# Side-chain replacements in a minibinder against a TIGR01741 family protein

The target is a TIGR01741 family protein from Bacillales.

Target sequence: METQKMGELYQKIAEHLNEVIPSQWEKIVLYAEILDDSADIYFYFTTPNNSDYLFSHYIPEHFDVSEEIYDQLLIELQELFEELKEEFKLGNQDIWTNLTLKLENTGKFSIDYNYDDVLSSELDDLQRRDVWKYQNLGILPKDEDDKEFVINYFGL

Starting binder: MRELQIKLKSTMLSALKEAVKVTKDEENKEKLKGFLRAMVLPGVNDPKLIVKMVKQMIDNVRRLAPPSPIVEELIERAEKVVKEIEAAS

All structures and outcomes here are computed predictions, and none has been measured in an experiment.

## Trial 1: E30M + R37I + V40R

Q: What happens when these three positions in the binder's second helix change?

A: The variant ranks far lower than the starting design. Binder M30 still lies against target Y44 and F55, but lacks glutamate's hydrogen bond to Y44 and salt bridge to K133. Binder I37 keeps only target H57, giving up Y70, L74 and the salt bridges to E67 and D71. Although binder R40 pairs with target D71, its neighbour L41 loses target L74, I75 and Q78. Any of these losses could contribute.

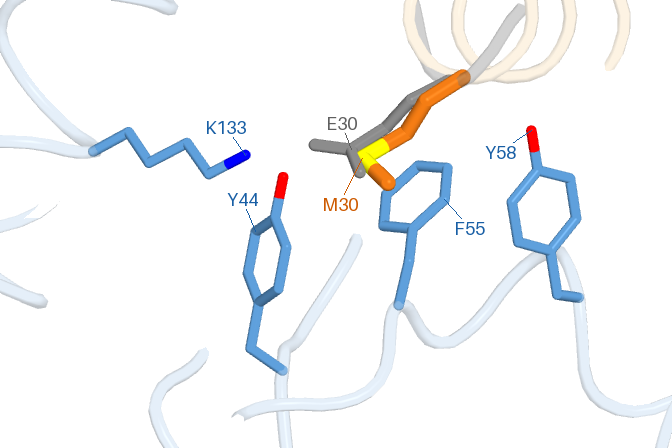
Binder E30M, with the old side chain gray, the new one orange, and target Y44, F55, Y58 and K133 blue. These views use one predicted model apiece and draw its polar contacts as dashes; only those that persist from model to model count as bonds in the text.

## Trial 2: E30K + L41F + L49R

Q: How does the starting design respond to lysine, phenylalanine and arginine here?

A: Binding is predicted to weaken greatly. The variant cannot be placed reliably on the target, so its contacts are unknown. Binder K30 might repel target K133, the former partner of E30, and binder F41 might fit poorly where leucine sat.

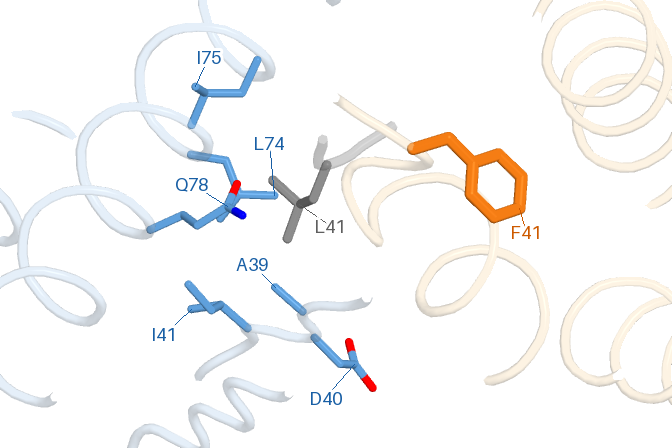
Binder L41F, overlaid on the earlier design's pose, with target A39, D40, I41, L74, I75 and Q78.

## Trial 3: K31R + L49H

Q: What do arginine at binder position 31 and histidine at 49 do?

A: The pair ranks higher than the start and is carried forward. Like lysine, binder R31 touches target L126 and forms salt bridges with D130 and D146. In the binder's third helix, L49 merely rested against target D37, whereas H49 hydrogen-bonds to it and reaches target L119. A polar ring plausibly suits that carboxylate better than a hydrocarbon does, though neither replacement is tested alone.

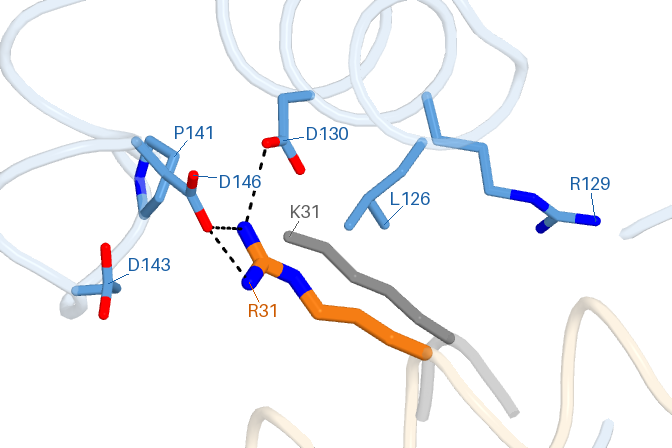
Binder K31R with target L126, R129, D130, P141, D143 and D146.

## Trial 4: K17R + K33L + R37H

Q: What follows from replacing these three basic binder residues?

A: The variant ranks about level with the best design so far, which is kept. Binder L33 still contacts target H57 and Y58, and binder H37 contacts target H57, Y70 and L74. Their predecessors' salt bridges disappear, suggesting that packing matters more than charge here, although binder K29 takes over the pairing with target E61. Binder position 17 has no lasting contact before or after.

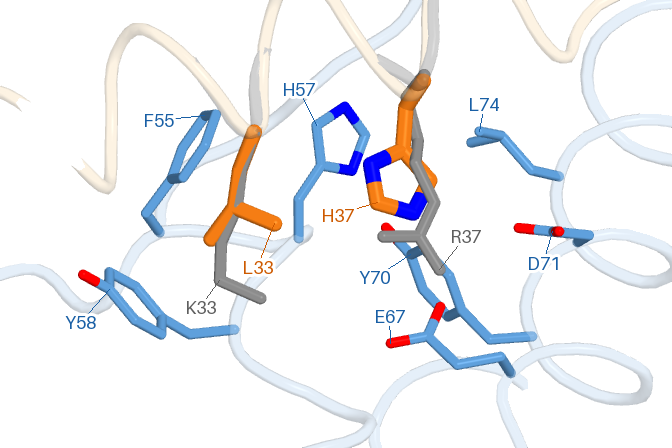
Binder R37H + K33L with target F55, H57, Y58, E67, Y70, D71 and L74.

## Trial 5: M53I + M57K

Q: How does replacing two methionines in the binder's third helix affect the design?

A: Predicted binding is essentially unchanged, and neither replacement is kept. Binder I53 only grazes target S38, much as methionine grazed target D125. Binder K57 adds a salt bridge to D125, but such a pair may barely repay the cost of drawing its charges away from water.

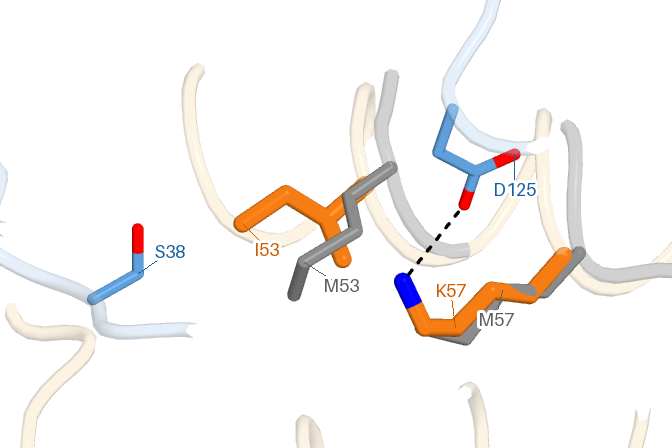
Binder M53I + M57K with target S38 and D125.

## Trial 6: P42A + L74N + E76R

Q: What comes of changing a binder loop proline along with two fourth-helix residues?

A: This variant scores above the best design so far, and all three replacements are carried forward. Binder P42 lay against target I75 and Q78, with a backbone hydrogen bond to Q78. Alanine only brushes target D37 and S38, but binder L41 now supplies the backbone bond and also reaches target I41. Removing the rigid proline may let the leucine settle in. Binder positions 74 and 76 make no persistent target contact, though indirect effects remain possible.

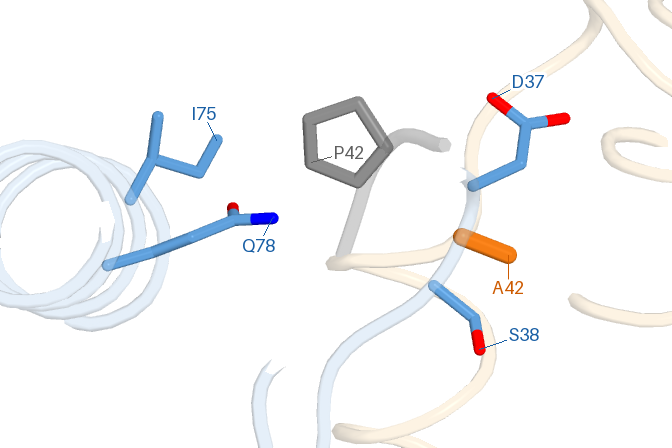
Binder P42A with target D37, S38, I75 and Q78.

## Trial 7: K29V + L41E

Q: How do valine at binder position 29 and glutamate at 41 fare?

A: They are computed to be strongly unfavorable. Binder V29 preserves the contact with target Y58. Binder E41, however, keeps only target A39, losing I41, L74, I75 and Q78. Placing a charge in this largely nonpolar patch is the likely problem.

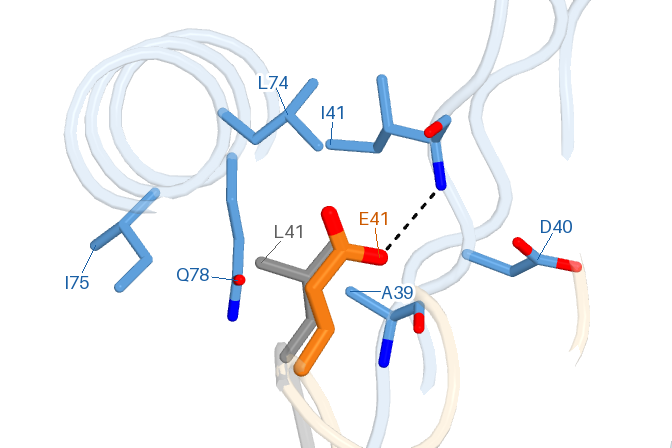
Binder L41E with target A39, D40, I41, L74, I75 and Q78.

## Trial 8: F35V + V40R + R63V

Q: What if the binder takes valines at 35 and 63 and arginine at 40?

A: It scores far below the best design so far, and its pose shifts. Binder R40 touches target S38 instead of D71 and I75. Binder V35 loses target D125 and L126, while V63 cannot keep the salt bridge to target D146. V40R also appears in trial 1, hinting that a long side chain here disturbs how the helix sits.

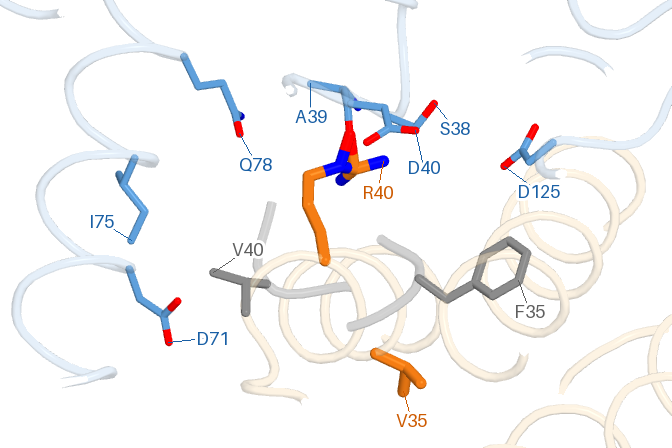
Binder V40R + F35V with target S38, A39, D40, D71, I75, Q78 and D125.

## Trial 9: F35M + R63L

Q: What about methionine at binder position 35 with leucine at 63?

A: The ranking hardly moves, and the pair is not adopted. Neither new side chain holds a stable contact, so the old packing against target D125 and L126 and the bridge to target D146 appear dispensable. That points further toward V40R as the main liability in trial 8.

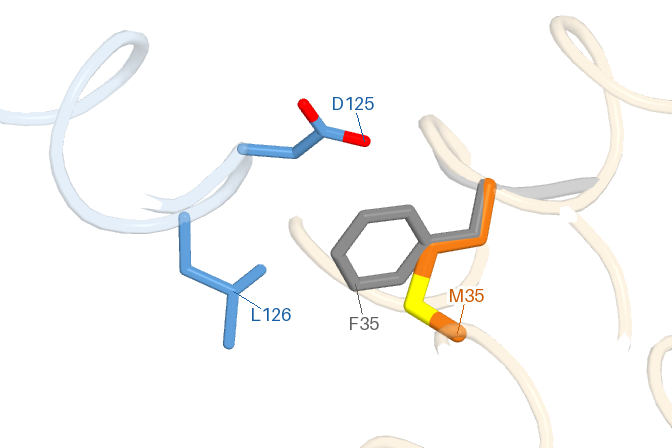
Binder F35M with target D125 and L126.

## Trial 10: R31K + R37H + I75A

Q: What does restoring binder K31 do alongside H37 and A75?

A: The variant scores on a par with the best design so far, which stays. Binder K31 retains target L126 and D146 but not D130. Binder H37 preserves arginine's packing and hydrogen-bonds to target D71, while binder position 75 remains without a regular partner. The tolerance for lysine suggests, without proving, that H49 mattered more in trial 3.

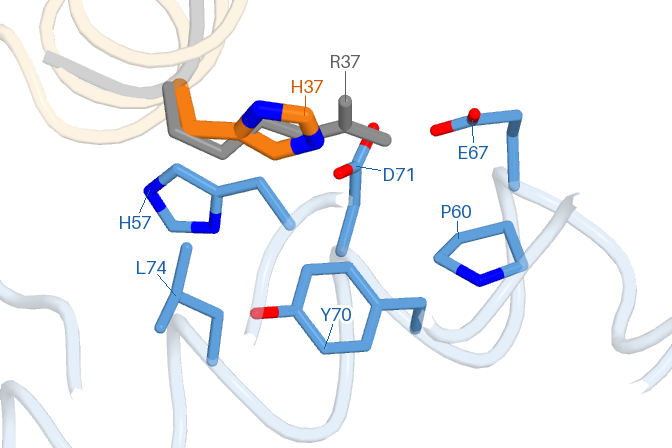
Binder R37H with target H57, P60, E67, Y70, D71 and L74.

## Trial 11: R31W + K33S + R37I

Q: How do tryptophan, serine and isoleucine compare with these basic binder residues?

A: Together they rank lower than the best design so far. Each position loses its salt bridging, although binder W31 lies against target D125, L126 and R129. Binder S33 scarcely reaches target H57 and Y58, and binder I37 misses target L74. Since trial 4 tolerates neutral residues at 33 and 37, reduced packing or the lost charge at 31 seems a likelier cause.

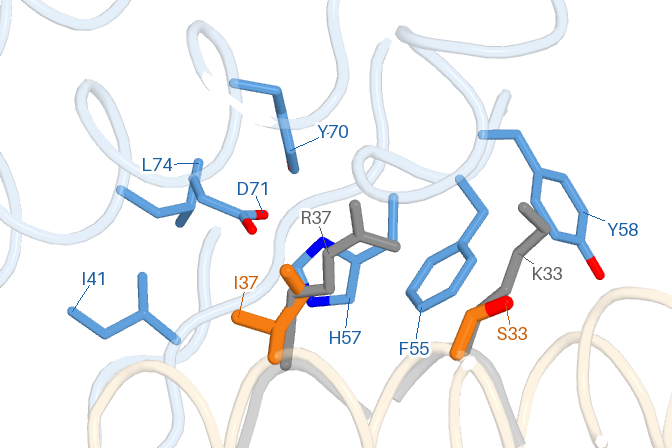
Binder R37I + K33S with target I41, F55, H57, Y58, Y70, D71 and L74.

## Trial 12: F35D + H49N

Q: What happens when two binder rings give way to short polar side chains?

A: The replacements are predicted to weaken binding sharply. Binder D35 loses phenylalanine's contacts with target D125 and L126. Binder N49 loses histidine's packing against target D37 and its hydrogen bond to S38, and binder M53 also leaves S38. Asparagine can form hydrogen bonds but may lack the reach or shape needed here.

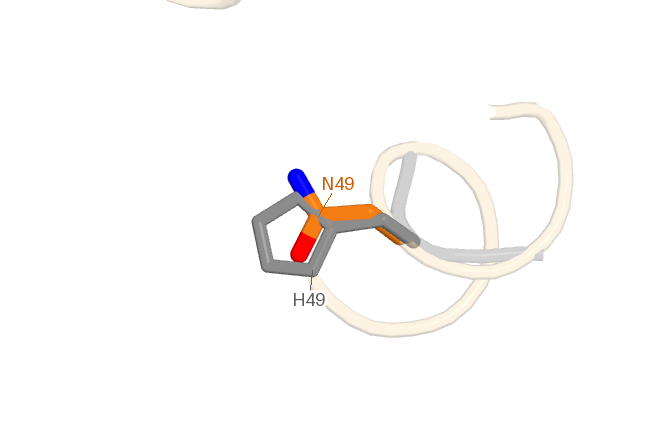
Binder H49N, with the old binder overlaid on the new pose and no target residue near enough to draw.

## Trial 13: L41F + G43H + V44L

Q: What is the effect of larger side chains at binder position 41 and in the following loop?

A: The combination is computed to be unfavorable. Binder F41 keeps target L74 and I75 but loses A39, I41 and Q78, suggesting that shape matters as well as hydrophobicity. Binder H43 preserves glycine's backbone hydrogen bond to target D37, while binder L44 loses valine's faint contact with that residue.

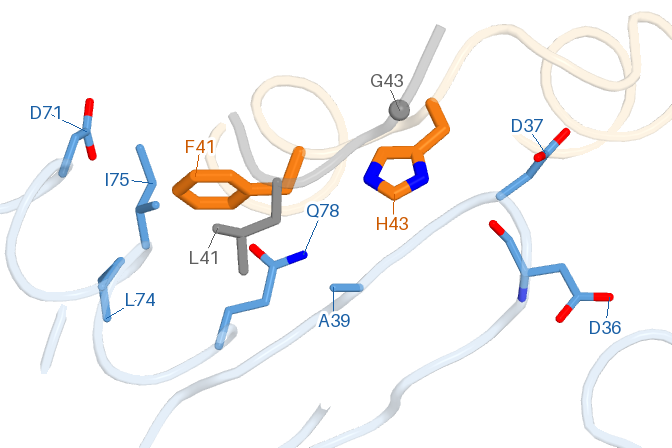
Binder L41F + G43H with target D36, D37, A39, D71, L74, I75 and Q78.

## Trial 14: A38L + Q56H

Q: Where do leucine at binder position 38 and histidine at 56 leave the design?

A: It ranks about the same, so neither is retained. Binder L38 sits against target D40 as alanine did. Binder H56 contacts target D124 and hydrogen-bonds to D125, but losses elsewhere, including binder E30's packing against target Y44, may offset this.

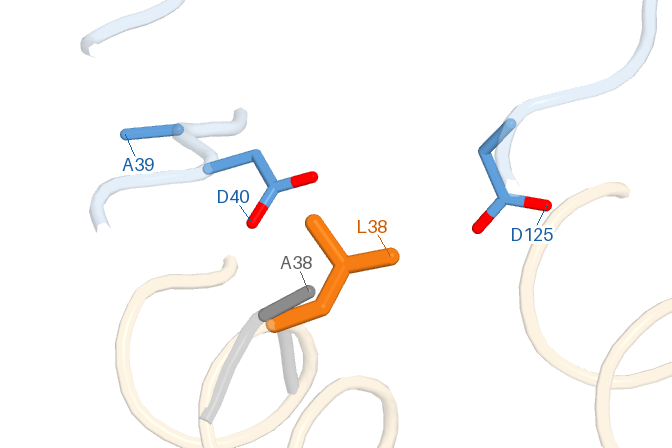
Binder A38L with target A39, D40 and D125.

## Trial 15: R37Q + R63K + L64I

Q: How does glutamine at binder position 37 fare with lysine at 63 and isoleucine at 64?

A: The set is computed to be roughly neutral and is not carried forward. Binder Q37 keeps target H57, Y70 and L74 and hydrogen-bonds to D71, again suggesting that this position needs no charge. Binder K63 gives up the bridge to target D146, while binder I64 maintains contact with target L126.

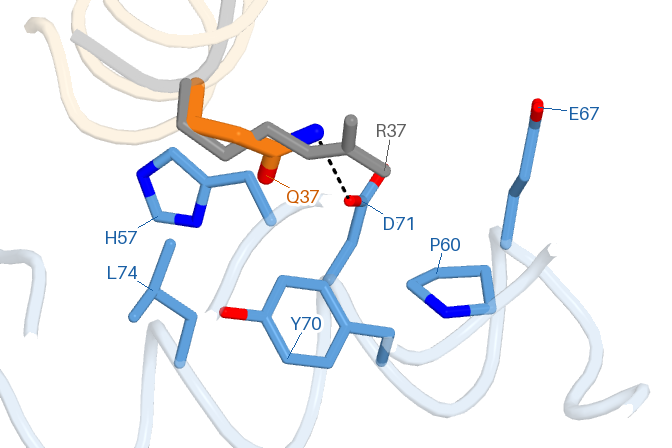
Binder R37Q with target H57, P60, E67, Y70, D71 and L74.

## Trial 16: R31Q + A38S + V40T

Q: What do neutral polar residues do at these three binder positions?

A: The variant ranks far lower than the best design so far and adopts a different pose. Binder Q31 loses target L126, D130 and D146, and binder S38 loses target D40. Binder T40 meets target S38 and A39 instead of D71 and I75. Either the lost charge or the added hydroxyls could be responsible.

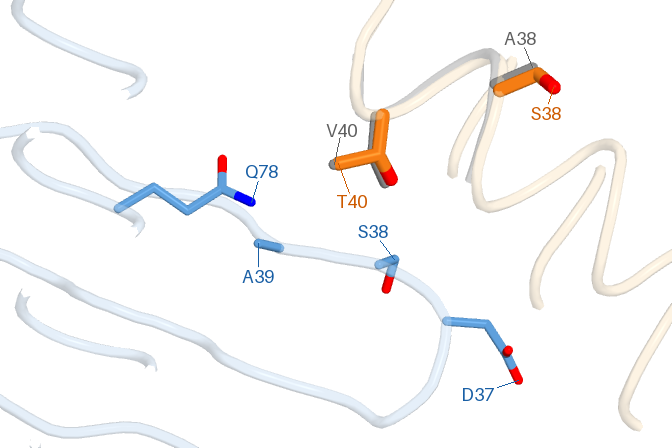
Binder V40T + A38S, with the old binder overlaid on the new pose, beside target D37, S38, A39 and Q78.

## Trial 17: K33H + F35D

Q: What results from histidine at binder position 33 with aspartate at 35?

A: The variant scores about even with the best design so far and is not kept. Binder H33 retains target H57 and Y58 and hydrogen-bonds to E61. Binder D35 forms a salt bridge with target R129, perhaps balancing repulsion from target D125. Because F35D is tolerated here, H49N becomes the stronger suspect in trial 12.

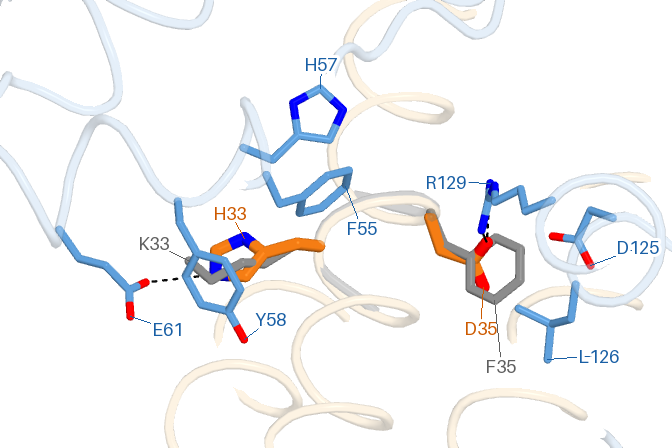
Binder K33H + F35D with target F55, H57, Y58, E61, D125, L126 and R129.

## The final design: K31R + P42A + L49H + L74N + E76R

The overall best is the design from trial 6, which includes the replacements from trial 3. It ranks far higher than the start, and its interface is predicted with confidence.

Final binder: MRELQIKLKSTMLSALKEAVKVTKDEENKERLKGFLRAMVLAGVNDPKHIVKMVKQMIDNVRRLAPPSPIVEENIRRAEKVVKEIEAAS

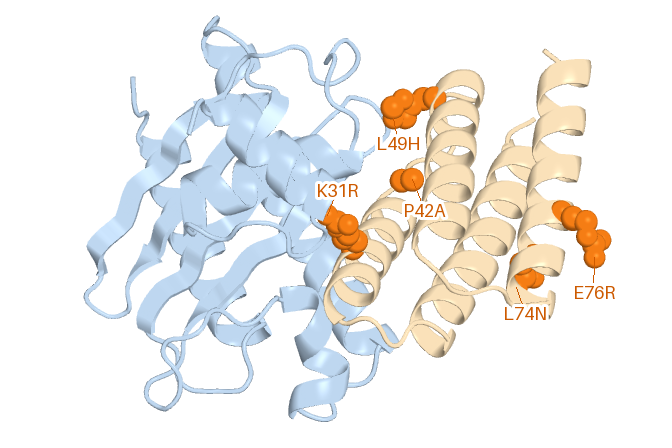
The final complex, with the target pale blue, the binder pale orange and side chains that differ from the start as orange spheres.

## What this target wants from a binder

The binder's second helix carries most of the interface, helped by the following loop and third helix. Since replacements come in groups, preferences at single positions are inferences.

The predictions favor leucine at binder position 41, against target A39, I41, L74, I75 and Q78, flanked by valine at 40 and alanine at 42. They also favor histidine at binder position 49, beside target D37 and S38. Charge appears useful at binder position 30, where glutamate meets target K133, and at 31, where arginine or lysine meets target D146.

At binder positions 33 and 37, packing seems to matter more than charge. Lysine, leucine or histidine serves at 33, and arginine, histidine or glutamine at 37. Binder positions 35 and 63 are more permissive, and 38 accepts alanine or leucine.

The predictions disfavor binders with glutamate or phenylalanine at 41, arginine or threonine at 40, isoleucine at 37, or asparagine or arginine at 49, as well as those that give up the complementary charge at 30 or 31.